# Designing a minibinder against a transcriptional regulator

A glutamate sits in the middle of the binding site on this transcriptional regulator. To one side lie an aromatic patch and a charged loop, and to the other a helical surface that mixes polar and hydrophobic side chains. The binder is a helical miniprotein of 75 residues. All structures and binding effects here are a model's predictions, plausible but not measured.

Target sequence: MCVQSDIYTNKRNKKQKKRSKKKMKKETLKQLEIETKACKHYAERAREKAKEGNISAAIDLLDIAQTAKTCADRAHEELWKVTNGKLNDKEFKTFAEAETLNAAIQKAYQAIKAARK

Starting binder: MSERARRIEYLEILLESYGEQSPEAASLIRRLLEEVKDEDSGLTDAEYYEAAREIQEVAAPVRRRDPRIIDWLRA

Co-folded model of the target and the binder:
Amino acid sequence: MCVQSDIYTNKRNKKQKKRSKKKMKKETLKQLEIETKACKHYAERAREKAKEGNISAAIDLLDIAQTAKTCADRAHEELWKVTNGKLNDKEFKTFAEAETLNAAIQKAYQAIKAARK
Amino acid sequence: MSERARRIEYLEILLESYGEQSPEAASLIRRLLEEVKDEDSGLTDAEYYEAAREIQEVAAPVRRRDPRIIDWLRA
Repeated sequence: MCVQSDIYTNKRNKKQKKRSKKKMKKETLKQLEIETKACKHYAERAREKAKEGNISAAIDLLDIAQTAKTCADRAHEELWKVTNGKLNDKEFKTFAEAETLNAAIQKAYQAIKAARK
Repeated sequence: MSERARRIEYLEILLESYGEQSPEAASLIRRLLEEVKDEDSGLTDAEYYEAAREIQEVAAPVRRRDPRIIDWLRA
């Protein structure tokens, strides 16, 4: 009978799925970290350009920051589904930083509005 | 950092991030935060993660705000 072949195949597939899920989680966390840092970086630069009076550059930089935030939000949602919020210390720091992106975008937006006046 | 301390810090960040824009999120976050701070609350890990998931579902619309602010600035 080929029962041993089916059992062996099932065990091997289960191990492959576990490793693939762990690799995907690691890649998603890295993406979240990268996009979060990019969003904050470009939002800060947008605020600086607004304070200098360079409104066109400030808007372009905020657009880049908003794009990074969109990518970060997608990674955040995906990572939450995989982890269900059960995070180690490193993952926690990345998650917590990502929760501040709304404020970063709003600060830059308000700085541009103020500078236009 | 202990798990309890980590949960408290996370909920405080969520409250600061979403609490003014979403009274529903603020209410859920404050309620869970009280339970986490109270060592005698009897809050299980499963109860914490279920409440945290609900908070994330309520916060998601606020987090996914329409990027039309760029269009508005350029108009």

At the start, binder helix 1 lies across the target's F92 and the central glutamate, E99, while helix 3 runs from the target's W80 toward its Y109 and I59. Each mutant is made from the current lead and compared with it, and its changes carry forward only if it becomes the lead. Changed positions always belong to the binder.

## Helix 1 and the aromatic patch

The first mutant changes R to Q at position 6, E to R at position 9 and I to Q at position 69. Binder R6 pairs with target D89 and hydrogen-bonds to the target's L87 backbone, R6 and E9 both touch target F92, and I69 rests on target Y109. Predicted binding is stronger, and this becomes the current lead. Q6 keeps the backbone bond, R9 stays on F92, and Q69 has no steady partner. Binder E3 gains a salt bridge to target K86, so a better fit along the loop may contribute.

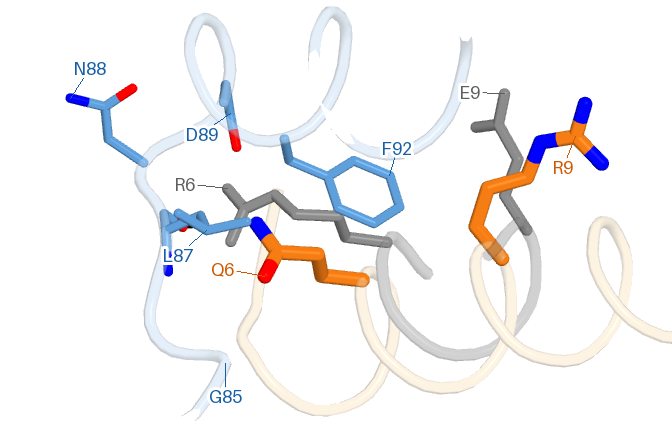
R to Q at position 6 and E to R at position 9 near target L87, D89 and F92, with old side chains gray, new ones orange and target residues blue. Dashes in these pictures mark polar contacts in a single prediction; some don't hold up in repeat predictions, and the text doesn't count them.

Next come Q to L at position 6, I to L at position 13 and R to E at position 74. The old residues bond to the target's L87 backbone, touch its E99 and touch its I59, respectively. The mutant ranks far worse. The binder shifts, and leucine cannot make the side-chain hydrogen bond to L87. E74 may also be repelled by the target's D60 and D63.

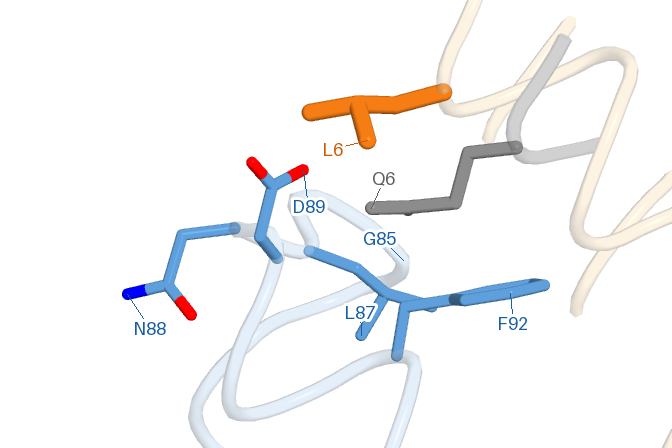
Q to L at position 6, beside target L87, D89 and F92.

Another mutant changes R to Y at position 9, A to V at position 52 and R to P at position 63. R9 touches target F92, A52 touches target W80, and R63 forms salt bridges with target D73 and E99. Predicted binding is much weaker. No reliable pose emerges, so there are no contacts to interpret, though proline plausibly disrupts helix 3 while removing a useful charge.

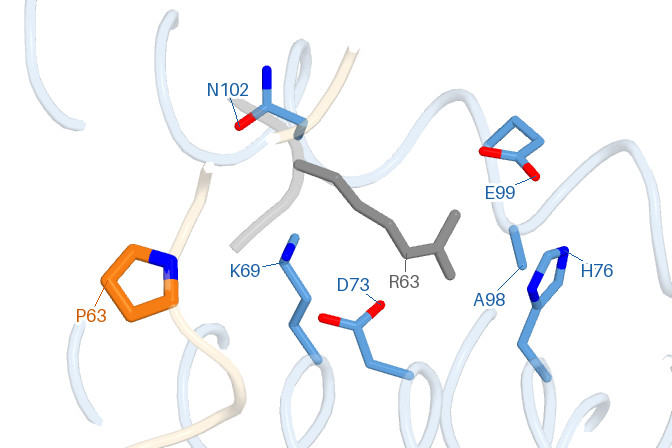
R to P at position 63, with the mutant laid onto the earlier pose near target D73, H76 and E99.

Y to W at position 10 comes with D to Q at position 66 and I to E at position 70. Y10 lies among target W80, F92 and F95 and hydrogen-bonds to E99. Binder D66 touches target Q66, while I70 has no regular partner. The combination is computed to be highly unfavorable. W10 keeps the aromatic contacts but loses E99, suggesting that tyrosine suits this spot by offering both a ring and a hydroxyl.

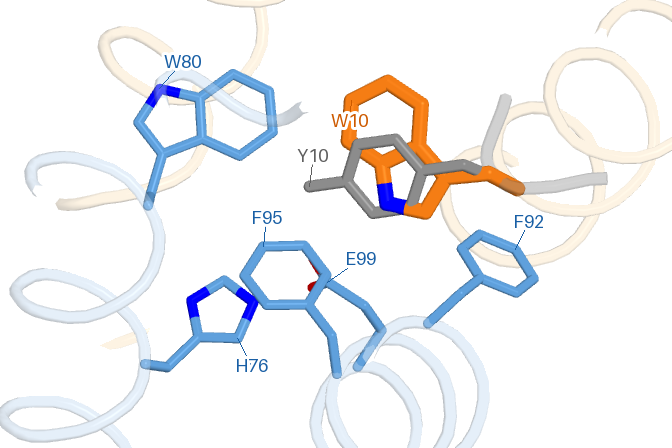
Y to W at position 10, among target W80, F92, F95 and E99.

The next changes are E to R at position 3, Q to F at position 56 and W to Y at position 72. E3 pairs with target K86, Q56 hydrogen-bonds to target W80, and W72 leans on target Y109. This mutant is predicted to bind more weakly. F56 settles against target H76, E77 and W80, but that apparently fails to offset the lost salt bridge and the looser contact at position 72.

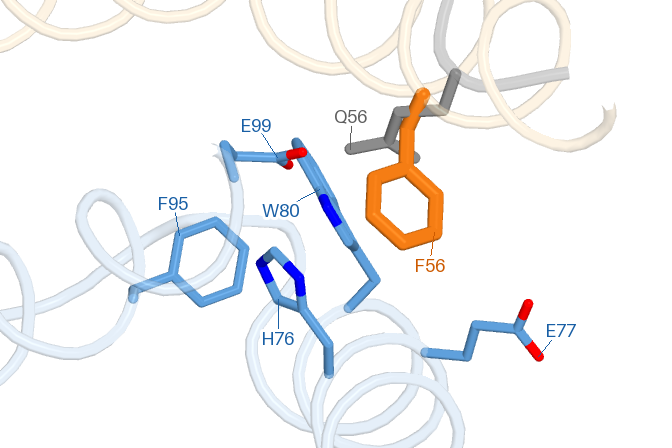
Q to F at position 56, near target H76, E77 and W80.

## The central glutamate and the end of helix 3

One mutant combines Y to D at position 18, R to K at position 74 and A to G at position 75. Y18 hydrogen-bonds to target E99, R74 touches target I59, and A75 grazes target R116. It ranks far worse, and its placement on the target is uncertain. An aspartate near E99 could be repelled, and glycine could loosen the helix end, but both are conjecture.

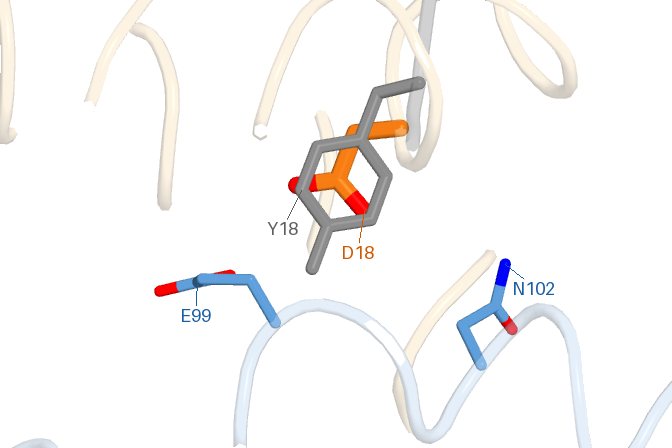
Y to D at position 18, with target E99 and N102.

M to K at position 1 accompanies D to N at position 66 and W to Q at position 72. The M1 backbone bonds to target D89, while D66 and W72 touch the target's Q66 and Y109. The set is predicted to be strongly deleterious. N66 finds target N102 and I105, but K1 disengages and Q72 only brushes Y109. Losses at both ends of the interface probably outweigh the gain.

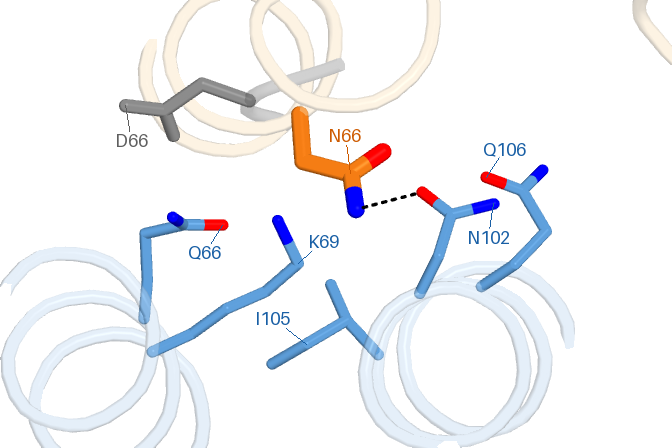
D to N at position 66, near target Q66, N102 and I105.

The following mutant changes Q to I at position 56, L to A at position 73 and R to Q at position 74. Q56 bonds to target W80, L73 nestles against target Y109 and I112, and R74 touches target I59. Predicted binding is weaker. I56 scarcely reaches target E99, and neither A73 nor Q74 holds a contact. Alanine is probably too small to anchor the helix on this hydrophobic surface.

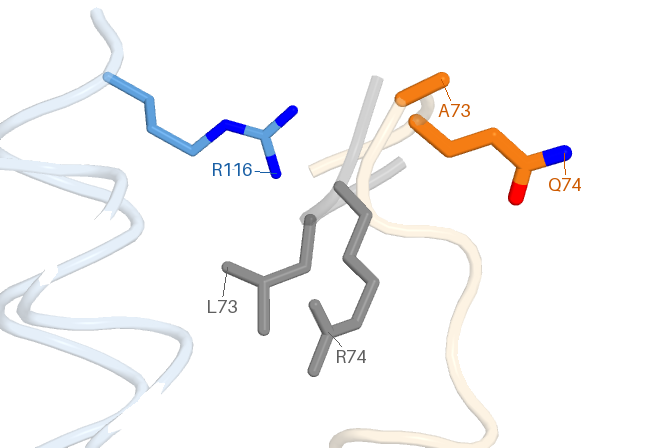
L to A at position 73 and R to Q at position 74 near target R116, with the old binder laid onto the new pose.

Y to I at position 18 is paired with R to T at position 65. Y18 bonds to target E99, whereas R65 only skims target Q66, N102 and Q106. The mutant is predicted to bind far more weakly. T65 touches target Q66, but I18 has no stable contact, and binder R63 and R64 lose their hold on target H76 and E77. The middle of the interface seems to loosen, through either change or both.

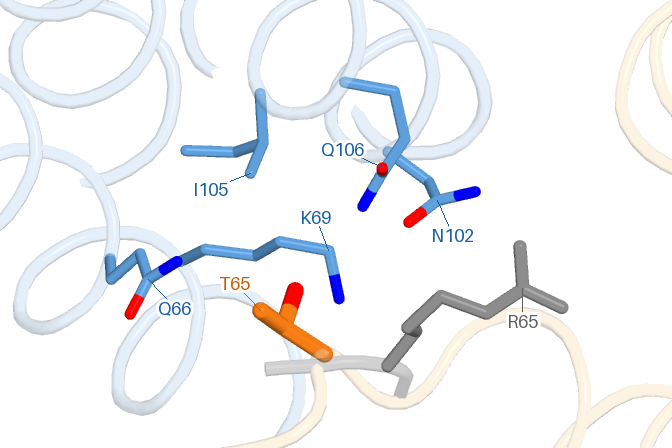
R to T at position 65, near target Q66, N102 and Q106.

## The target's F92 and the surface around N102

Next are R to I at position 9, L to H at position 15 and E to L at position 35. Of the old residues, only R9 steadily touches the target, at F92. The changes are computed to be favorable, and all three enter the current lead. I9 also rests on F92, and binder Q6 gains a hydrogen bond to target D89. A hydrophobic side chain likely suits the phenyl ring better, although H15 and L35 could act indirectly through the fold.

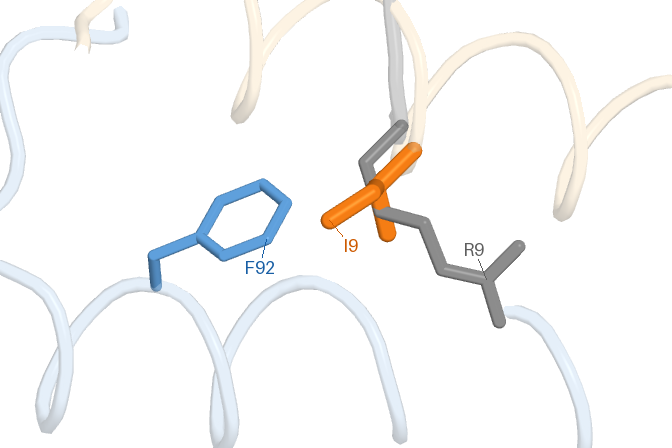
R to I at position 9, beside target F92.

Y to S at position 49 comes with D to T at position 66 and P to R at position 67. In the current lead, Y49 lies on the target loop from N84 to K86, D66 touches target Q66, and P67 touches target I105 and Y109. The mutant ranks better and takes over as the current lead. T66 hydrogen-bonds to target N102 and Q106 and touches I105, while S49 and R67 make little or no contact. Threonine's hydroxyl and methyl seem well matched to this mixed surface, and removing proline may steady the helix.

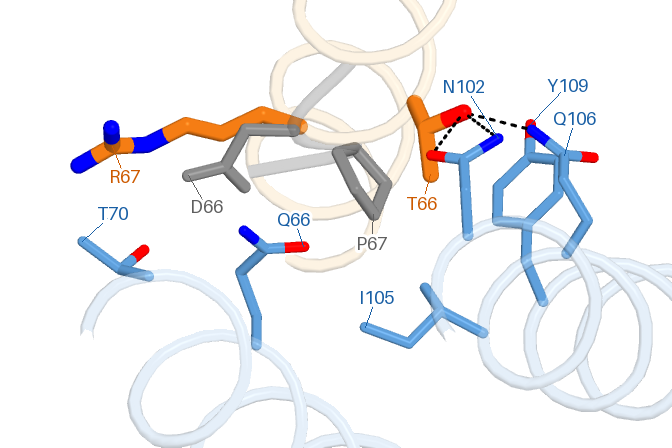
D to T at position 66 and P to R at position 67, near target N102, I105, Q106 and Y109.

The next mutant changes Q to K at position 56 and I to V at position 70. By now Q56 hydrogen-bonds to target E99, and I70 touches target L62, Q66 and I105. It is predicted to bind more tightly and becomes the current lead. K56 forms a salt bridge with E99, V70 keeps only L62, and binder Y10 and A52 regain target W80. The charge pair is the likeliest benefit, though it is not tested alone.

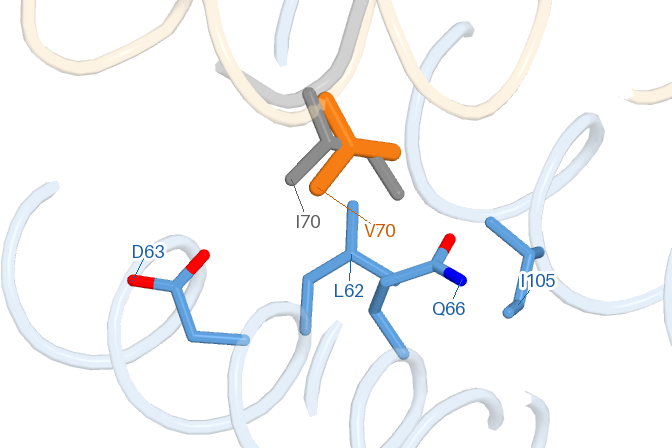
I to V at position 70, near target L62, Q66 and I105.

Q to K at position 6 is combined with T to W at position 66. Q6 bonds to target L87 and D89, and T66 to target N102 and Q106. Predicted binding is far weaker. K6 pairs with D89, but binder E3 loses target K86, and W66 reaches target Y109 while giving up the Q106 bond. Tryptophan may be too bulky here, although the contacts hardly explain so large a drop.

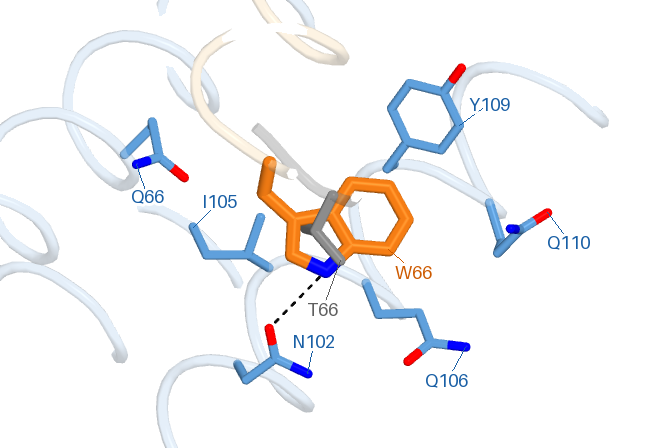
T to W at position 66, near target N102, Q106 and Y109.

## The charged residues and hydrophobic flanks

Another mutant changes Y to I at position 48, K to Y at position 56 and R to M at position 74. Y48 has no steady target contact, K56 pairs with target E99, and R74 now pairs with target D60 and D63. The result is computed to be very unfavorable. Y56 turns to target H76, E77 and W80, and M74 merely touches D63. Losing salt bridges at both acidic spots is the likely cost.

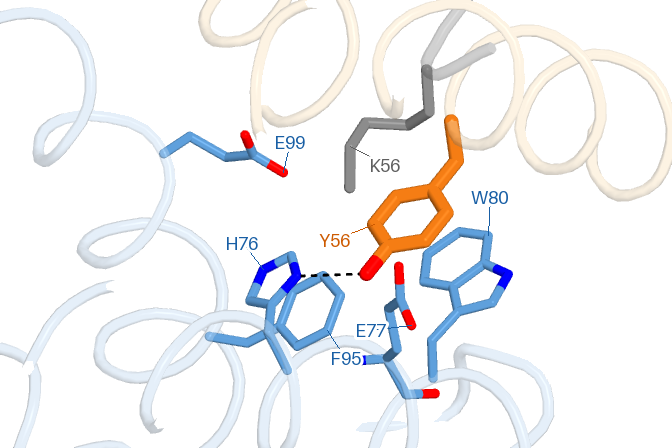
K to Y at position 56, with target H76, E77, W80 and E99.

Q to Y at position 6 and I to D at position 9 both replace residues that touch target F92, and Q6 also bonds to target L87 and D89. The mutant ranks much worse. Y6 keeps a bond to D89 but not L87, D9 hardly meets F92, and binder M1 loses its contacts. Aspartate is probably a poor partner for an aromatic face next to an acidic residue.

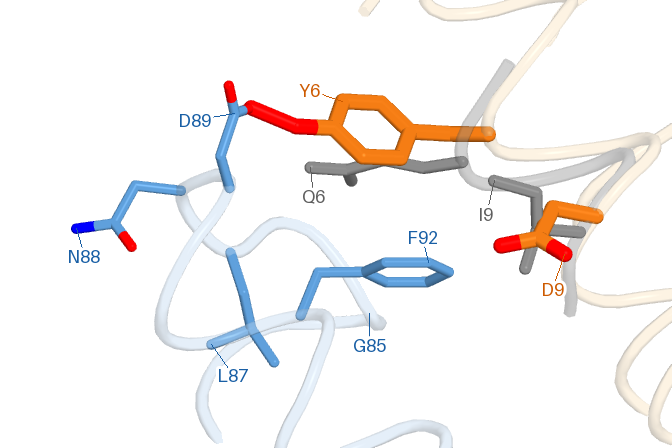
Q to Y at position 6 and I to D at position 9, near target L87, D89 and F92.

Then come I to L at position 9, I to V at position 13 and L to V at position 73. I9 touches target F92, I13 touches target A96 and E99, and L73 touches target I59, Y109 and I112. The set is predicted to be about neutral, and the current lead stays. L9 retains F92, while the valines give up A96 and I112 but keep their other partners. These sites appear to tolerate modest aliphatic swaps.

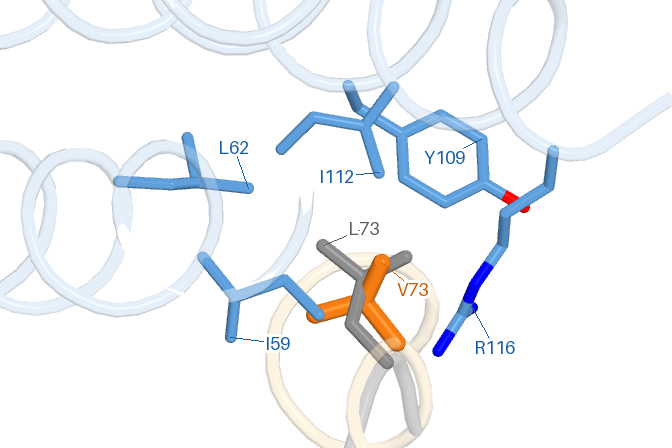
L to V at position 73, among target I59, Y109 and I112.

M to F at position 1 joins L to E at position 14 and L to F at position 73. M1 touches target D89 and F92, L14 lies against target E99, and L73 sits by target I59, Y109 and I112. The mutant is predicted to bind much more weakly. F73 reaches more of the target, but E14 places a negative charge beside E99. That repulsion is a plausible cause, and it leaves the value of F73 unresolved.

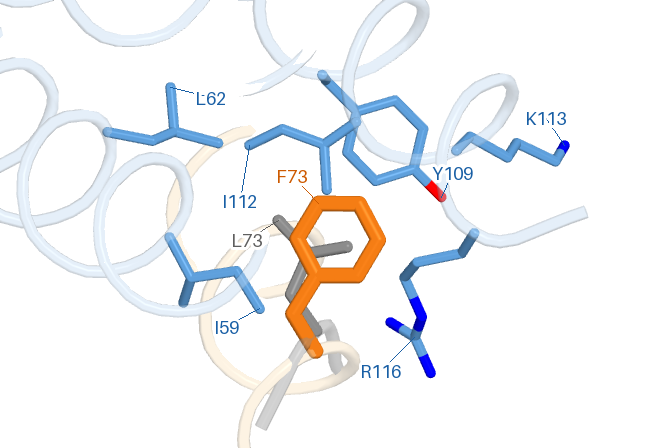
L to F at position 73, among target I59, L62, Y109 and I112.

E to K at position 3 is paired with Y to L at position 18. E3 forms a salt bridge with target K86, and Y18 touches target N102. The pair is predicted to be deleterious. L18 still touches N102, but K3 has no partner, and binder D45 also loses its bridge to K86. The reversed charge probably unsettles the acidic surroundings of that lysine.

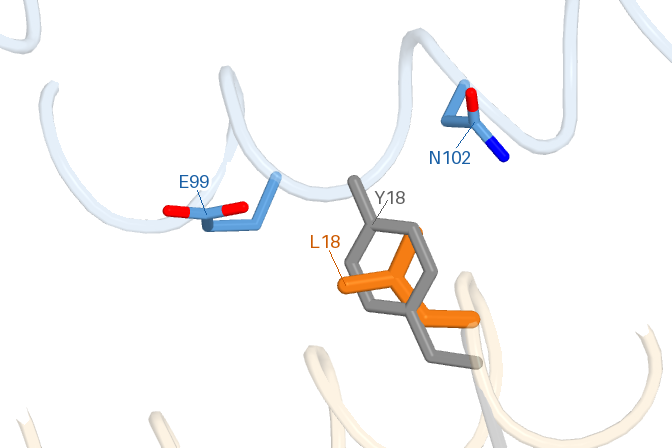
Y to L at position 18, beside target E99 and N102.

## The whole interface

The best design is the lead made by Q to K at position 56 and I to V at position 70. It also carries Q6, I9, H15, L35, S49, T66, R67 and Q69 from earlier leads. Its predicted binding is far stronger than the starting binder's, and its interface is modelled with confidence.

Final binder: MSERAQRIIYLEILHESYGEQSPEAASLIRRLLELVKDEDSGLTDAEYSEAAREIKEVAAPVRRRTRRQVDWLRA

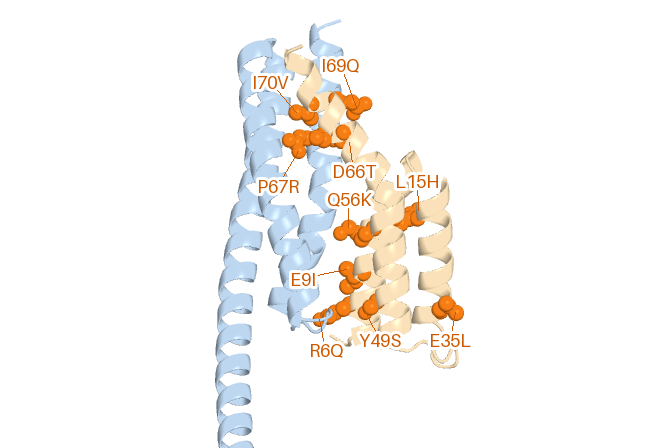
The final complex, with the target pale blue, the binder pale orange and side chains that differ from the start as orange spheres.

Because every mutant combines changes, preferences at single positions are inferences. At the target's loop and aromatic patch, the predictions favor a binder with an acid at position 3 for K86, glutamine at position 6 for L87 and D89, and an aliphatic residue at position 9 for F92. Tyrosine at position 10 links the aromatic patch to target E99, and lysine at position 56 complements that glutamate's charge. Farther along helix 3, they favor threonine at position 66 for target N102 and Q106, leucine or valine at position 73 for target I59 and Y109, and arginine at position 74 for target D60 and D63.

The predictions disfavor binder acids near target E99 (positions 14 and 18), aromatics at position 56, proline at position 63, tryptophan at position 66 and alanine at position 73. Every mutant that replaces binder E3, Y18, W72 or R74 also ranks worse, so those residues are best retained.